The binder covers a patch of the histidine-specific methyltransferase EgtD made of β-strands, their adjoining loops and some neighbouring helix.

Target sequence: MLIGIDLQKDVSVIEAAYNDGEGVTAAFNLNMLARINRELDGNFNLNRFEHQANYNDIEHRIEITIQSLQEQTVQVGDHAIEFAAGEEILTEYSHKYTIEGFAEFAETYGFSLHHHWTDSQNYFGVLHLVVEGATS

Starting minibinder, 86 residues: QFFFFFVHSKSGEKNILEDFISILENLKEEVDSPKIKKLLKQLIDVLKKMLDNGDDSFEDDEYMNEIARIMYKLMLRGISFIIFLQ

Co-folded model of the target and the binder:
């Protein structure tokens, strides 16, 4: 099996990838609220929410959220949902790995790392994983 | 934002490179983004060079390092692949 993994790197590089200057990632993330409005009879005002992408240095992952900019109540169908100012809705995690850490994780599921490759900056790894005992 | 594509050889077929190229060509025709189209073309070109050189095992470091570079840029745009070798 060949699998690509995003590698641990400078936090500023990671956060810049998810907080792009054109706001494309933000618009995609906030579109979840528009889907709830359309599909579940919600009344989110998207102008009262903001995309956030922050790196969690303890868990080694980017955490993508939608932050409520004010105290507000939103209706979704027949349910009222209250948000505090600054309250966050988690929408996505993306873990950042080391090659060695991912290989150890894969071993717990019966895979051995046979070979790996990276780009010149070591931002991304391509790993060749094999079922244990298959390489011999 | 994340799209995963699973690439595997069909039953009885032996060349995963040809199957991967076929999936990428179809994806390239379906996406609207010029940046994604360009990246997919770059990936297809590397795989075609591997195929022309008889490399069907994904073991040439120079090609695989280039694949890693291209796959990183595709991942940033929500496109990833898992390739099942037999």
């Amino acid at each position: 099996m060949l699998i690509g993994i995003d590698l641990q790197k400078d936090v500023s590089v990671i956060e810049a990838a998810y907080n792009d200057g054109e706001g494309v990632t933000a618009a995609f993330n906030l579109n979840m609220l528009a889907r709830i409005n359309r599909e579940l009879d919600g009344n989110f005002n998207l102008n009262r929410f903001e995309h956030q992408a922050n790196y969690n240095d303890i868990e080694h992952r980017i955490e993508i959220t939608i932050q409520s900019l004010q105290e507000q109540t939103v209706q979704v169908g027949d349910h009222a949902i209250e948000f505090a100012a600054g309250e966050e809705i988690l929408t996505e995690y993306s873990h950042k790995y080391t090659i060695e850490g991912f290989a150890e994780f894969a071993e717990t599921y019966g895979f051995s790392l046979h070979h790996h490759w990276t780009d010149s900056q070591n931002y991304f790894g391509v790993l060749h994983l094999v079922v244990e005992g298959a390489t011999s | 934002q994340f799209f995963f594509f699973f690439v595997h050889s069909k039953s009885g077929e032996k060349n995963i490179l040809e199957d991967f190229i076929s999936i990428l060509e179809n994806l390239k025709e379906e996406v609207d983004s010029p940046k994604i189209k360009k990246l997919l073309k770059q990936l297809i070109d590397v795989l075609k060079k591997m195929l022309d050189n008889g490399d069907d095992s994904f073991e040439d470091d120079e090609y695989m390092n280039e694949i890693a570079r291209i796959m990183y840029k595709l991942m940033l745009r929500g496109i990833s692949f898992i390739i099942f070798l037999q």

The structures and all effects on binding come from computer prediction, not from measurement. Each trial alters the baseline, meaning the best design so far. Replacements are always in the binder, and the residues they are said to contact belong to the target.

What does F2V+A68M do? The binder's loop residue Phe2 rests on Glu92, and Ala68, in its third helix, lies against Thr118. The predicted loss is large, and the binder has no reliable placement. Methionine may crowd the helix off the target, though the lost phenyl ring could also matter.

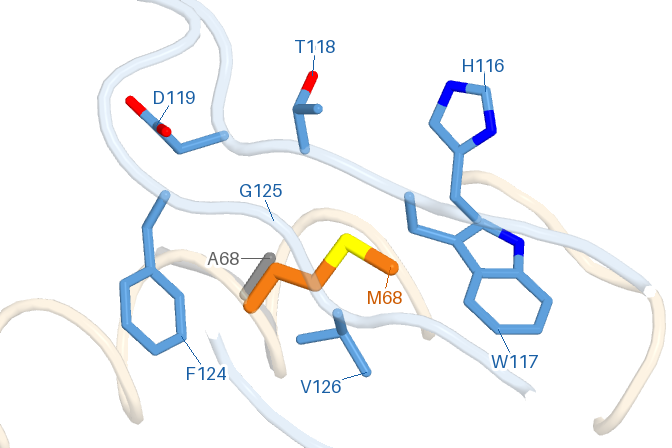
A68M overlaid on the baseline pose near target Trp117, Thr118 and Phe124, with the old side chain gray, the new one orange and target residues blue. Throughout, dashed lines are the polar contacts of just the one model drawn; the discussion ignores those that don't recur across predictions.

How does E59P+A68G fare? Glu59, in a loop, only grazes Trp117, while Ala68 meets Thr118. Computed binding drops sharply, leaving the docking uncertain. Glycine removes a packing methyl group and tends to loosen helices, while proline restricts the backbone, so either could be responsible.

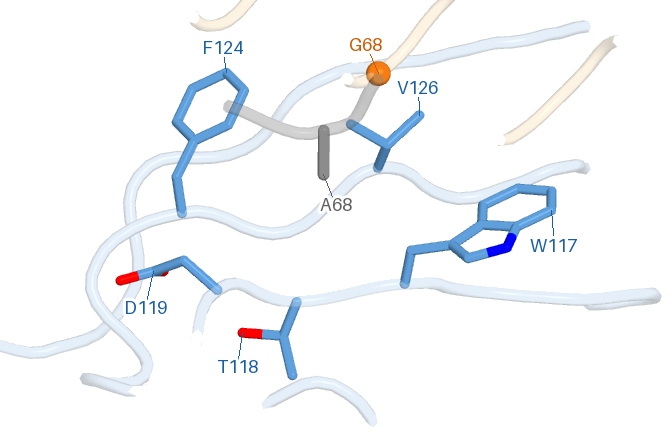
A68G beside target Thr118, Asp119 and Phe124.

What comes of Q1A+F58L+R69I? The binder's Gln1 touches Phe28, its loop residue Phe58 covers Leu2, and Arg69 in the third helix lies against Asp119. The modelled interaction gets weaker. No dependable pose emerges, so the contacts cannot show which replacement is responsible.

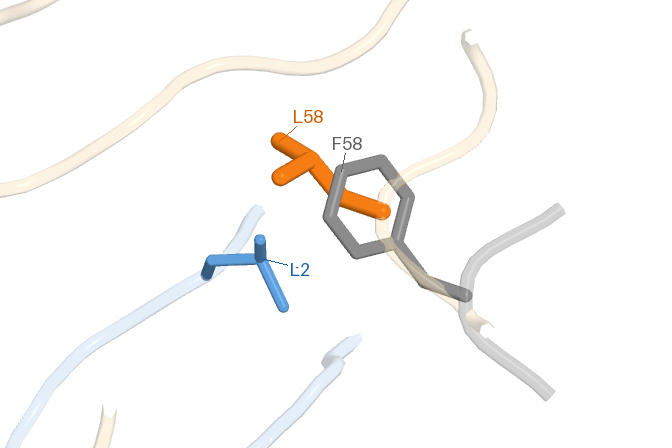
F58L next to target Leu2.

What about F84M+L85S? Phe84, on the binder's second strand, contacts Met1, and Leu85 just beyond it sits against Leu2 and His128. The pair is predicted to be harmful. Met84 still reaches Met1, but Ser85 finds no steady partner, suggesting that a small polar side chain covers this spot poorly.

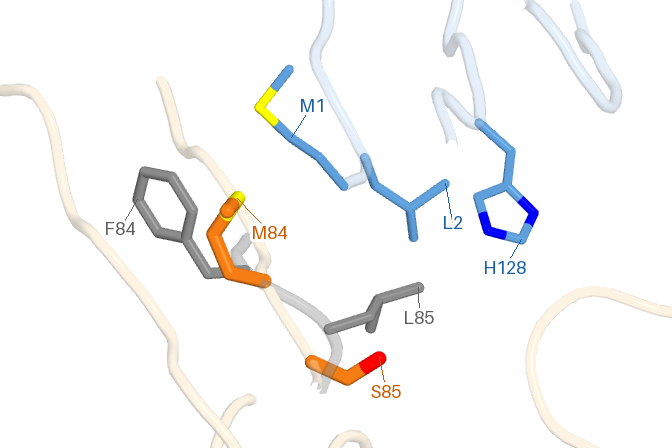
F84M and L85S with target Met1, Leu2 and His128.

Does F58M+M75Y change anything? Phe58 covers Leu2, and Met75 in the third helix leans on Asp6 and Phe124. Computed binding is about level, and the baseline stays. Met58 lets go of Leu2, while Tyr75 keeps the old contacts and hydrogen-bonds to Lys96. Elsewhere, the binder's Asn65 bonds to the Thr118 backbone and its Met71 reaches Val126. Gains and losses may cancel.

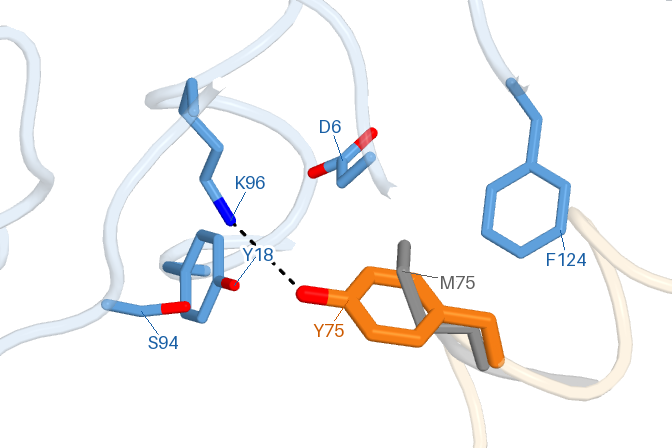
M75Y among target Asp6, Lys96 and Phe124.

What follows from N65T+A68L+I83L? On the third helix, Asn65 touches Trp117 and Ala68 touches Thr118. Ile83 pairs its backbone with Leu2 and also rests against it. The variant scores far below the baseline and has no trustworthy pose. Leucine may be too bulky at position 68, although its effect is not isolated.

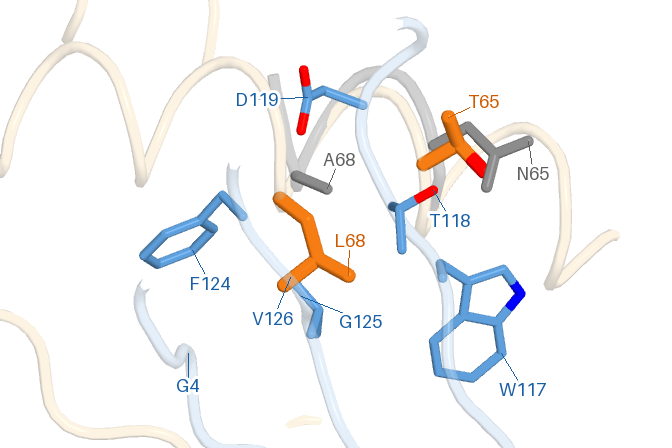
A68L and N65T overlaid on the baseline pose by target Trp117, Thr118 and Phe124.

How does the binder respond to Q1E+F2I? Its opening residues contact Phe28 and Glu92, respectively. Computed binding goes down. Glu1 stays on Phe28 and forms a backbone hydrogen bond with Glu92, and the binder's Met64 picks up Leu2, but Ile2 only brushes Glu92 and Ser94. Losing the broad ring, or adding negative charge near Glu92, may outweigh the new contacts.

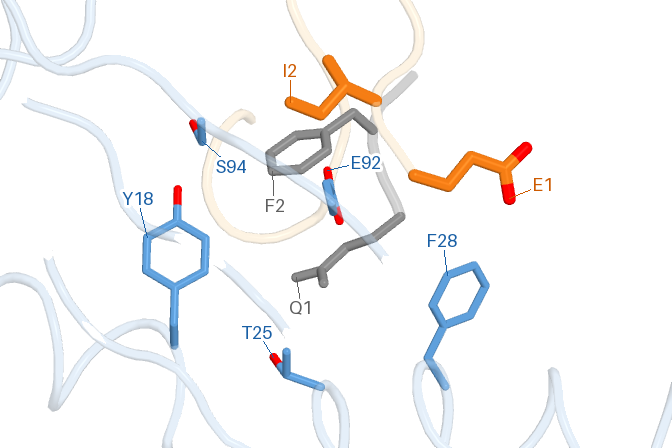
Q1E and F2I near target Phe28, Glu92 and Ser94.

What is the effect of E25K+G78R? Neither Glu25, in the first helix, nor Gly78, in a loop, has a steady target contact. The result is a predicted gain, and both replacements enter the baseline. Arg78 forms a salt bridge with Glu92, and the binder's Leu76 now meets Ala17. Lys25 still has no partner, so the new charge pair is the likelier cause, though the two were not tried separately.

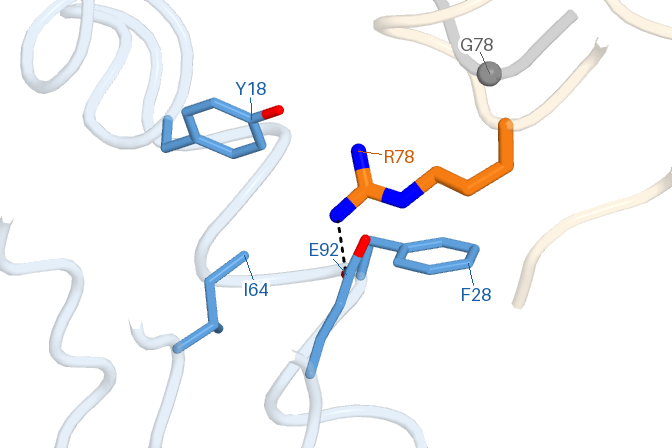
G78R with target Tyr18, Phe28 and Glu92.

Where does F58E+Y72W+L85I lead? Phe58 covers Leu2, Tyr72 in the third helix lies on Tyr123 and Phe124, and Leu85 meets Leu2 and His128. This design scores below the baseline. Trp72 keeps both aromatic partners and hydrogen-bonds to Asp6, and the binder's Met64 reaches Val126. However, Glu58 leaves Leu2 and Ile85 loses His128, so reduced nonpolar cover may be the cost.

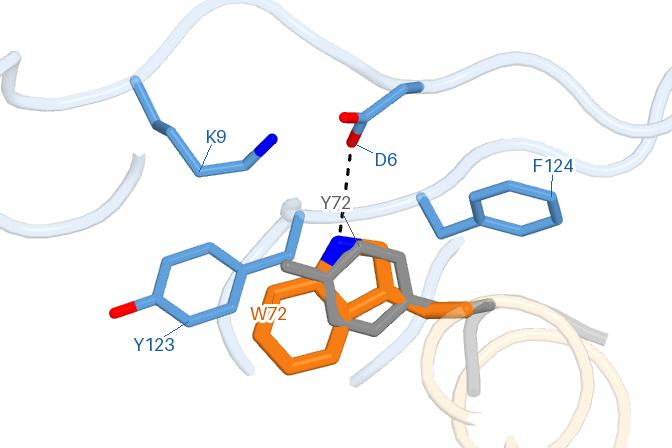
Y72W beside target Asp6, Tyr123 and Phe124.

What happens with M64F+F81M+I83M? Met64 in the third helix rests on Trp117. On the second strand, Phe81 skims Leu2, Ile3 and Gly4, and Ile83 pairs with Leu2. The modelled interaction gets much weaker and the binder shifts. Phe64 stays on Trp117, but neither new methionine holds the target. The binder's Phe6 finds Leu2, while its Phe58, Arg69 and Ile82 lose their contacts. A rigid ring at 64, or altered strand packing, may disturb the fit.

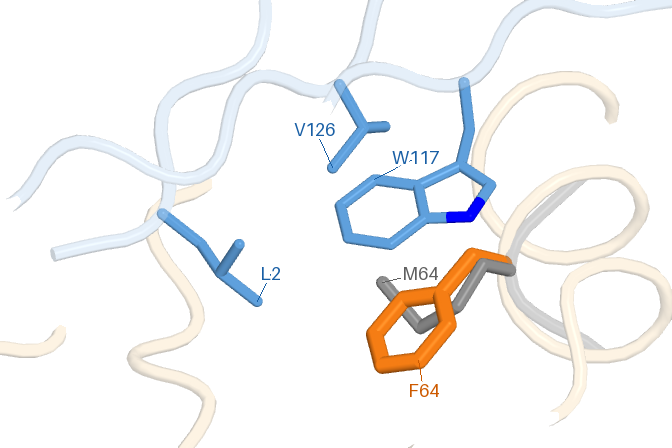
M64F with target Leu2, Trp117 and Val126.

And N65Q+Y72R+I82V? In this baseline Asn65 only skims Trp117, Thr118 and Asp119, Tyr72 lies on Tyr123 and Phe124, and the strand residue Ile82 contacts Met1. Computed binding goes up, and all three are carried forward. Arg72 keeps the aromatic contacts and forms a salt bridge with Asp6, despite the like charge of the target's Lys9 nearby. Gln65 reaches Asp119 and Ser120, and Val82 stays on Met1. The binder's Met64 gains Val126, and its Ala68 meets Asp119 as Arg69 lets go. Arginine's long stem and charged tip seem suited to an aromatic patch bordered by an acid, but the gain belongs to the set.

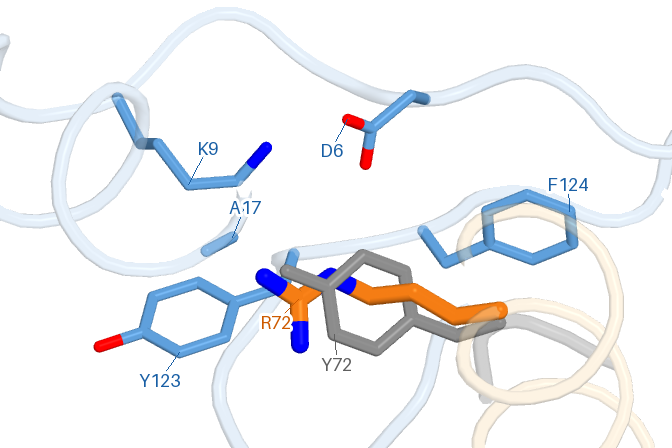
Y72R among target Asp6, Lys9, Tyr123 and Phe124.

What does F2E+R72L+L76M bring? Phe2 rests on Glu92, Arg72 bridges to Asp6 beside Tyr123 and Phe124, and Leu76 in the third helix touches Ala17 and Tyr18. A large predicted loss follows, with no credible docking. Leucine cannot form the salt bridge, and Glu2 may repel Glu92.

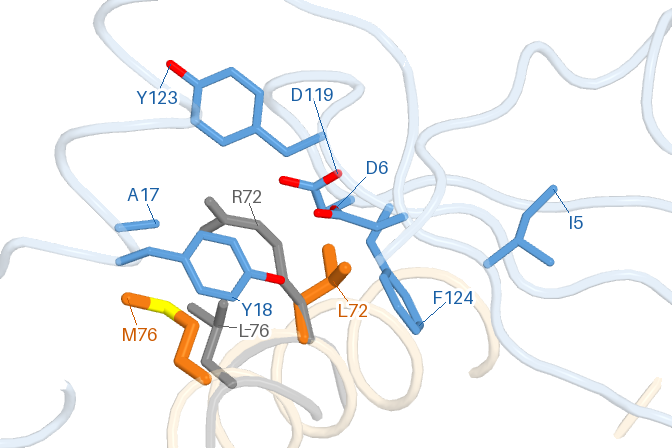
R72L and L76M overlaid on the baseline pose near target Asp6, Ala17, Tyr18 and Tyr123.

How does D61Y+M75W compare? In the third helix, Asp61 touches and hydrogen-bonds to Trp117, while Met75 contacts Asp6 and Phe124. The modelled interaction gets weaker. Trp75 keeps its partners, but Tyr61 hardly reaches Trp117. The binder's Glu59 settles on Trp117 and its Phe2 leaves Glu92. The missing hydrogen bond is a plausible cause.

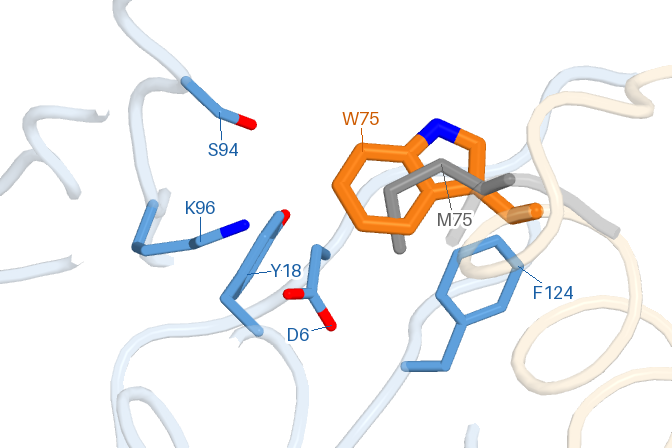
M75W near target Asp6, Lys96 and Phe124.

What results from M64V+Q65Y? Met64 spans Trp117 and Val126, and Gln65 lies on Asp119 and Ser120. Computed binding falls steeply, and the binder's position becomes uncertain. Valine is short and a poor helix former, and tyrosine may be too bulky against this target loop.

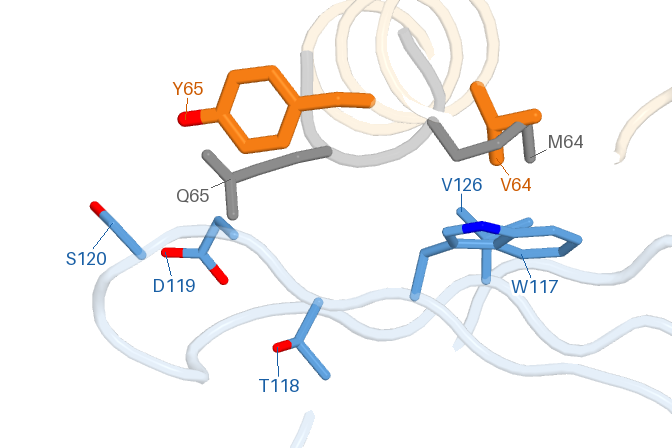
M64V and Q65Y with target Trp117, Asp119, Ser120 and Val126.

What does the model make of A68K+M71D? Ala68 sits against Thr118 and Asp119, and Met71, a helical turn along, contacts Phe124. The pair is predicted to be very harmful, and no convincing pose remains. Both replacements probably force charge into a closely packed area, where shedding water is costly.

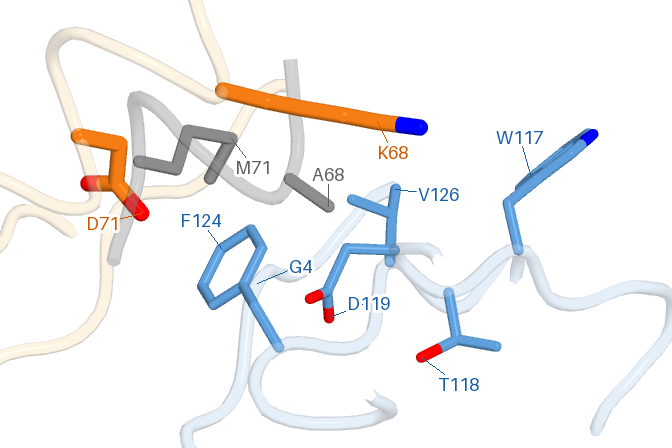
A68K and M71D by target Thr118, Asp119 and Phe124.

How does R72Y+I83M turn out? Arg72 bridges to Asp6 and lies on Tyr123 and Phe124, while Ile83 pairs with Leu2. The variant scores below the baseline. Met83 preserves the strand contacts, and the restored Tyr72 keeps the aromatic ones but lacks the salt bridge. The binder's Met64 also loses Val126, and its Arg78 loses a contact with Phe28. This supports a role for the charge at 72, without isolating it.

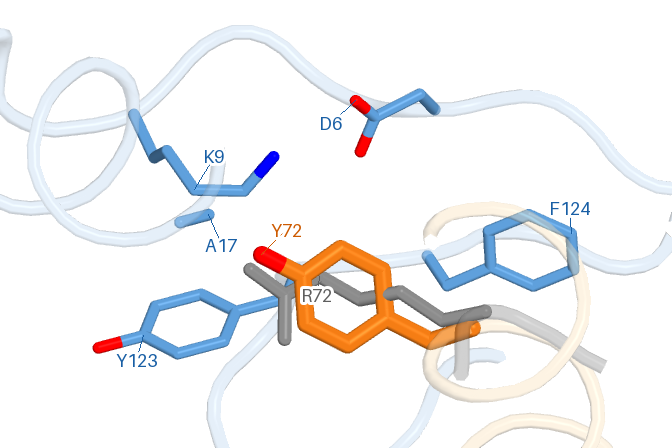
R72Y with target Asp6, Lys9, Tyr123 and Phe124.

What about Q1M+F2A+R72L? Gln1 now just grazes Phe28, Phe2 rests on Glu92, and Arg72 holds Asp6, Tyr123 and Phe124. The modelled interaction gets far weaker, with no reliable placement. As in the earlier R72L trial, the ring at 2 and the charge at 72 disappear together, so their shares cannot be separated.

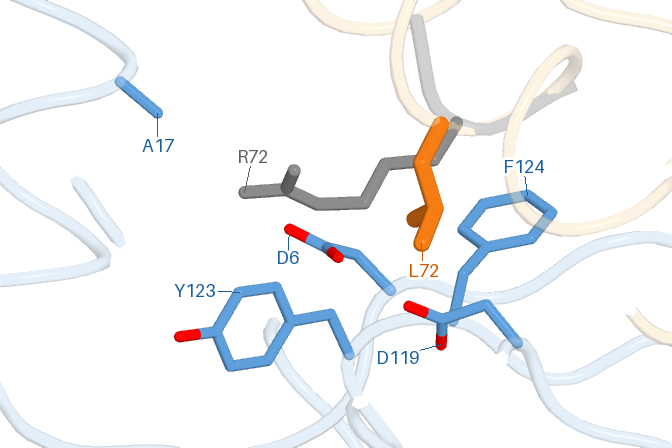
R72L overlaid on the baseline pose beside target Asp6, Tyr123 and Phe124.

What does A68V+M75V+L76V do? Along the third helix, Ala68 meets Thr118 and Asp119, Met75 meets Asp6 and Phe124, and Leu76 meets Ala17 and Tyr18. Computed binding goes down a long way, and the pose is unresolved. These β-branched residues may destabilise the helix while adding bulk at 68 and shortening the reach of 75 and 76.

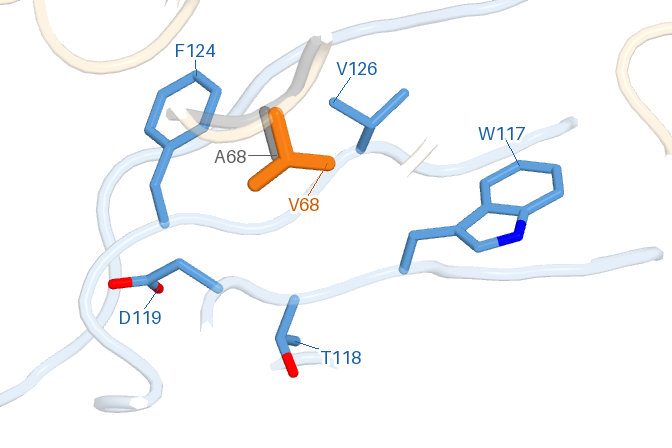
A68V near target Thr118, Asp119 and Phe124.

The best design overall carries E25K+N65Q+Y72R+G78R+I82V. It scores far above the start, and its predicted interface is confident.

Final sequence: QFFFFFVHSKSGEKNILEDFISILKNLKEEVDSPKIKKLLKQLIDVLKKMLDNGDDSFEDDEYMQEIARIMRKLMLRRISFVIFLQ

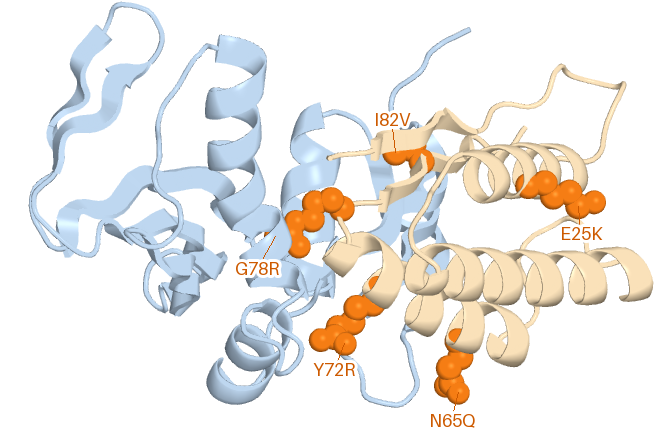
The final complex, with the target pale blue, the binder pale orange and the side chains that differ from the start as orange spheres.

What does this target want from a binder? The predictions favor a helix laid across the target's Trp117 to Val126 stretch, plus a strand whose residue 83 pairs with the target's Leu2. Along the helix they favor a hydrogen-bond acceptor at 61, glutamine at 65, alanine at 68, and nonpolar side chains such as Met64, Met71, Met75 and Leu76. Tyrosine appears tolerable at 75. Arginines at 72 and 78 are favored for pairing with the target's Asp6 and Glu92. Around the edges, the preferred designs keep the binder's Phe2, Phe58 and Leu85, with nonpolar residues at 82 and 84 against the target's Met1.

The predictions argue against changing the binder's Ala68, since every variant that did so suffered a large computed loss. They also discourage dropping the charge at 72, placing charged or small polar groups on nonpolar contacts, and loading the helix with valines. Because every trial combines replacements, these preferences for individual positions remain inferences.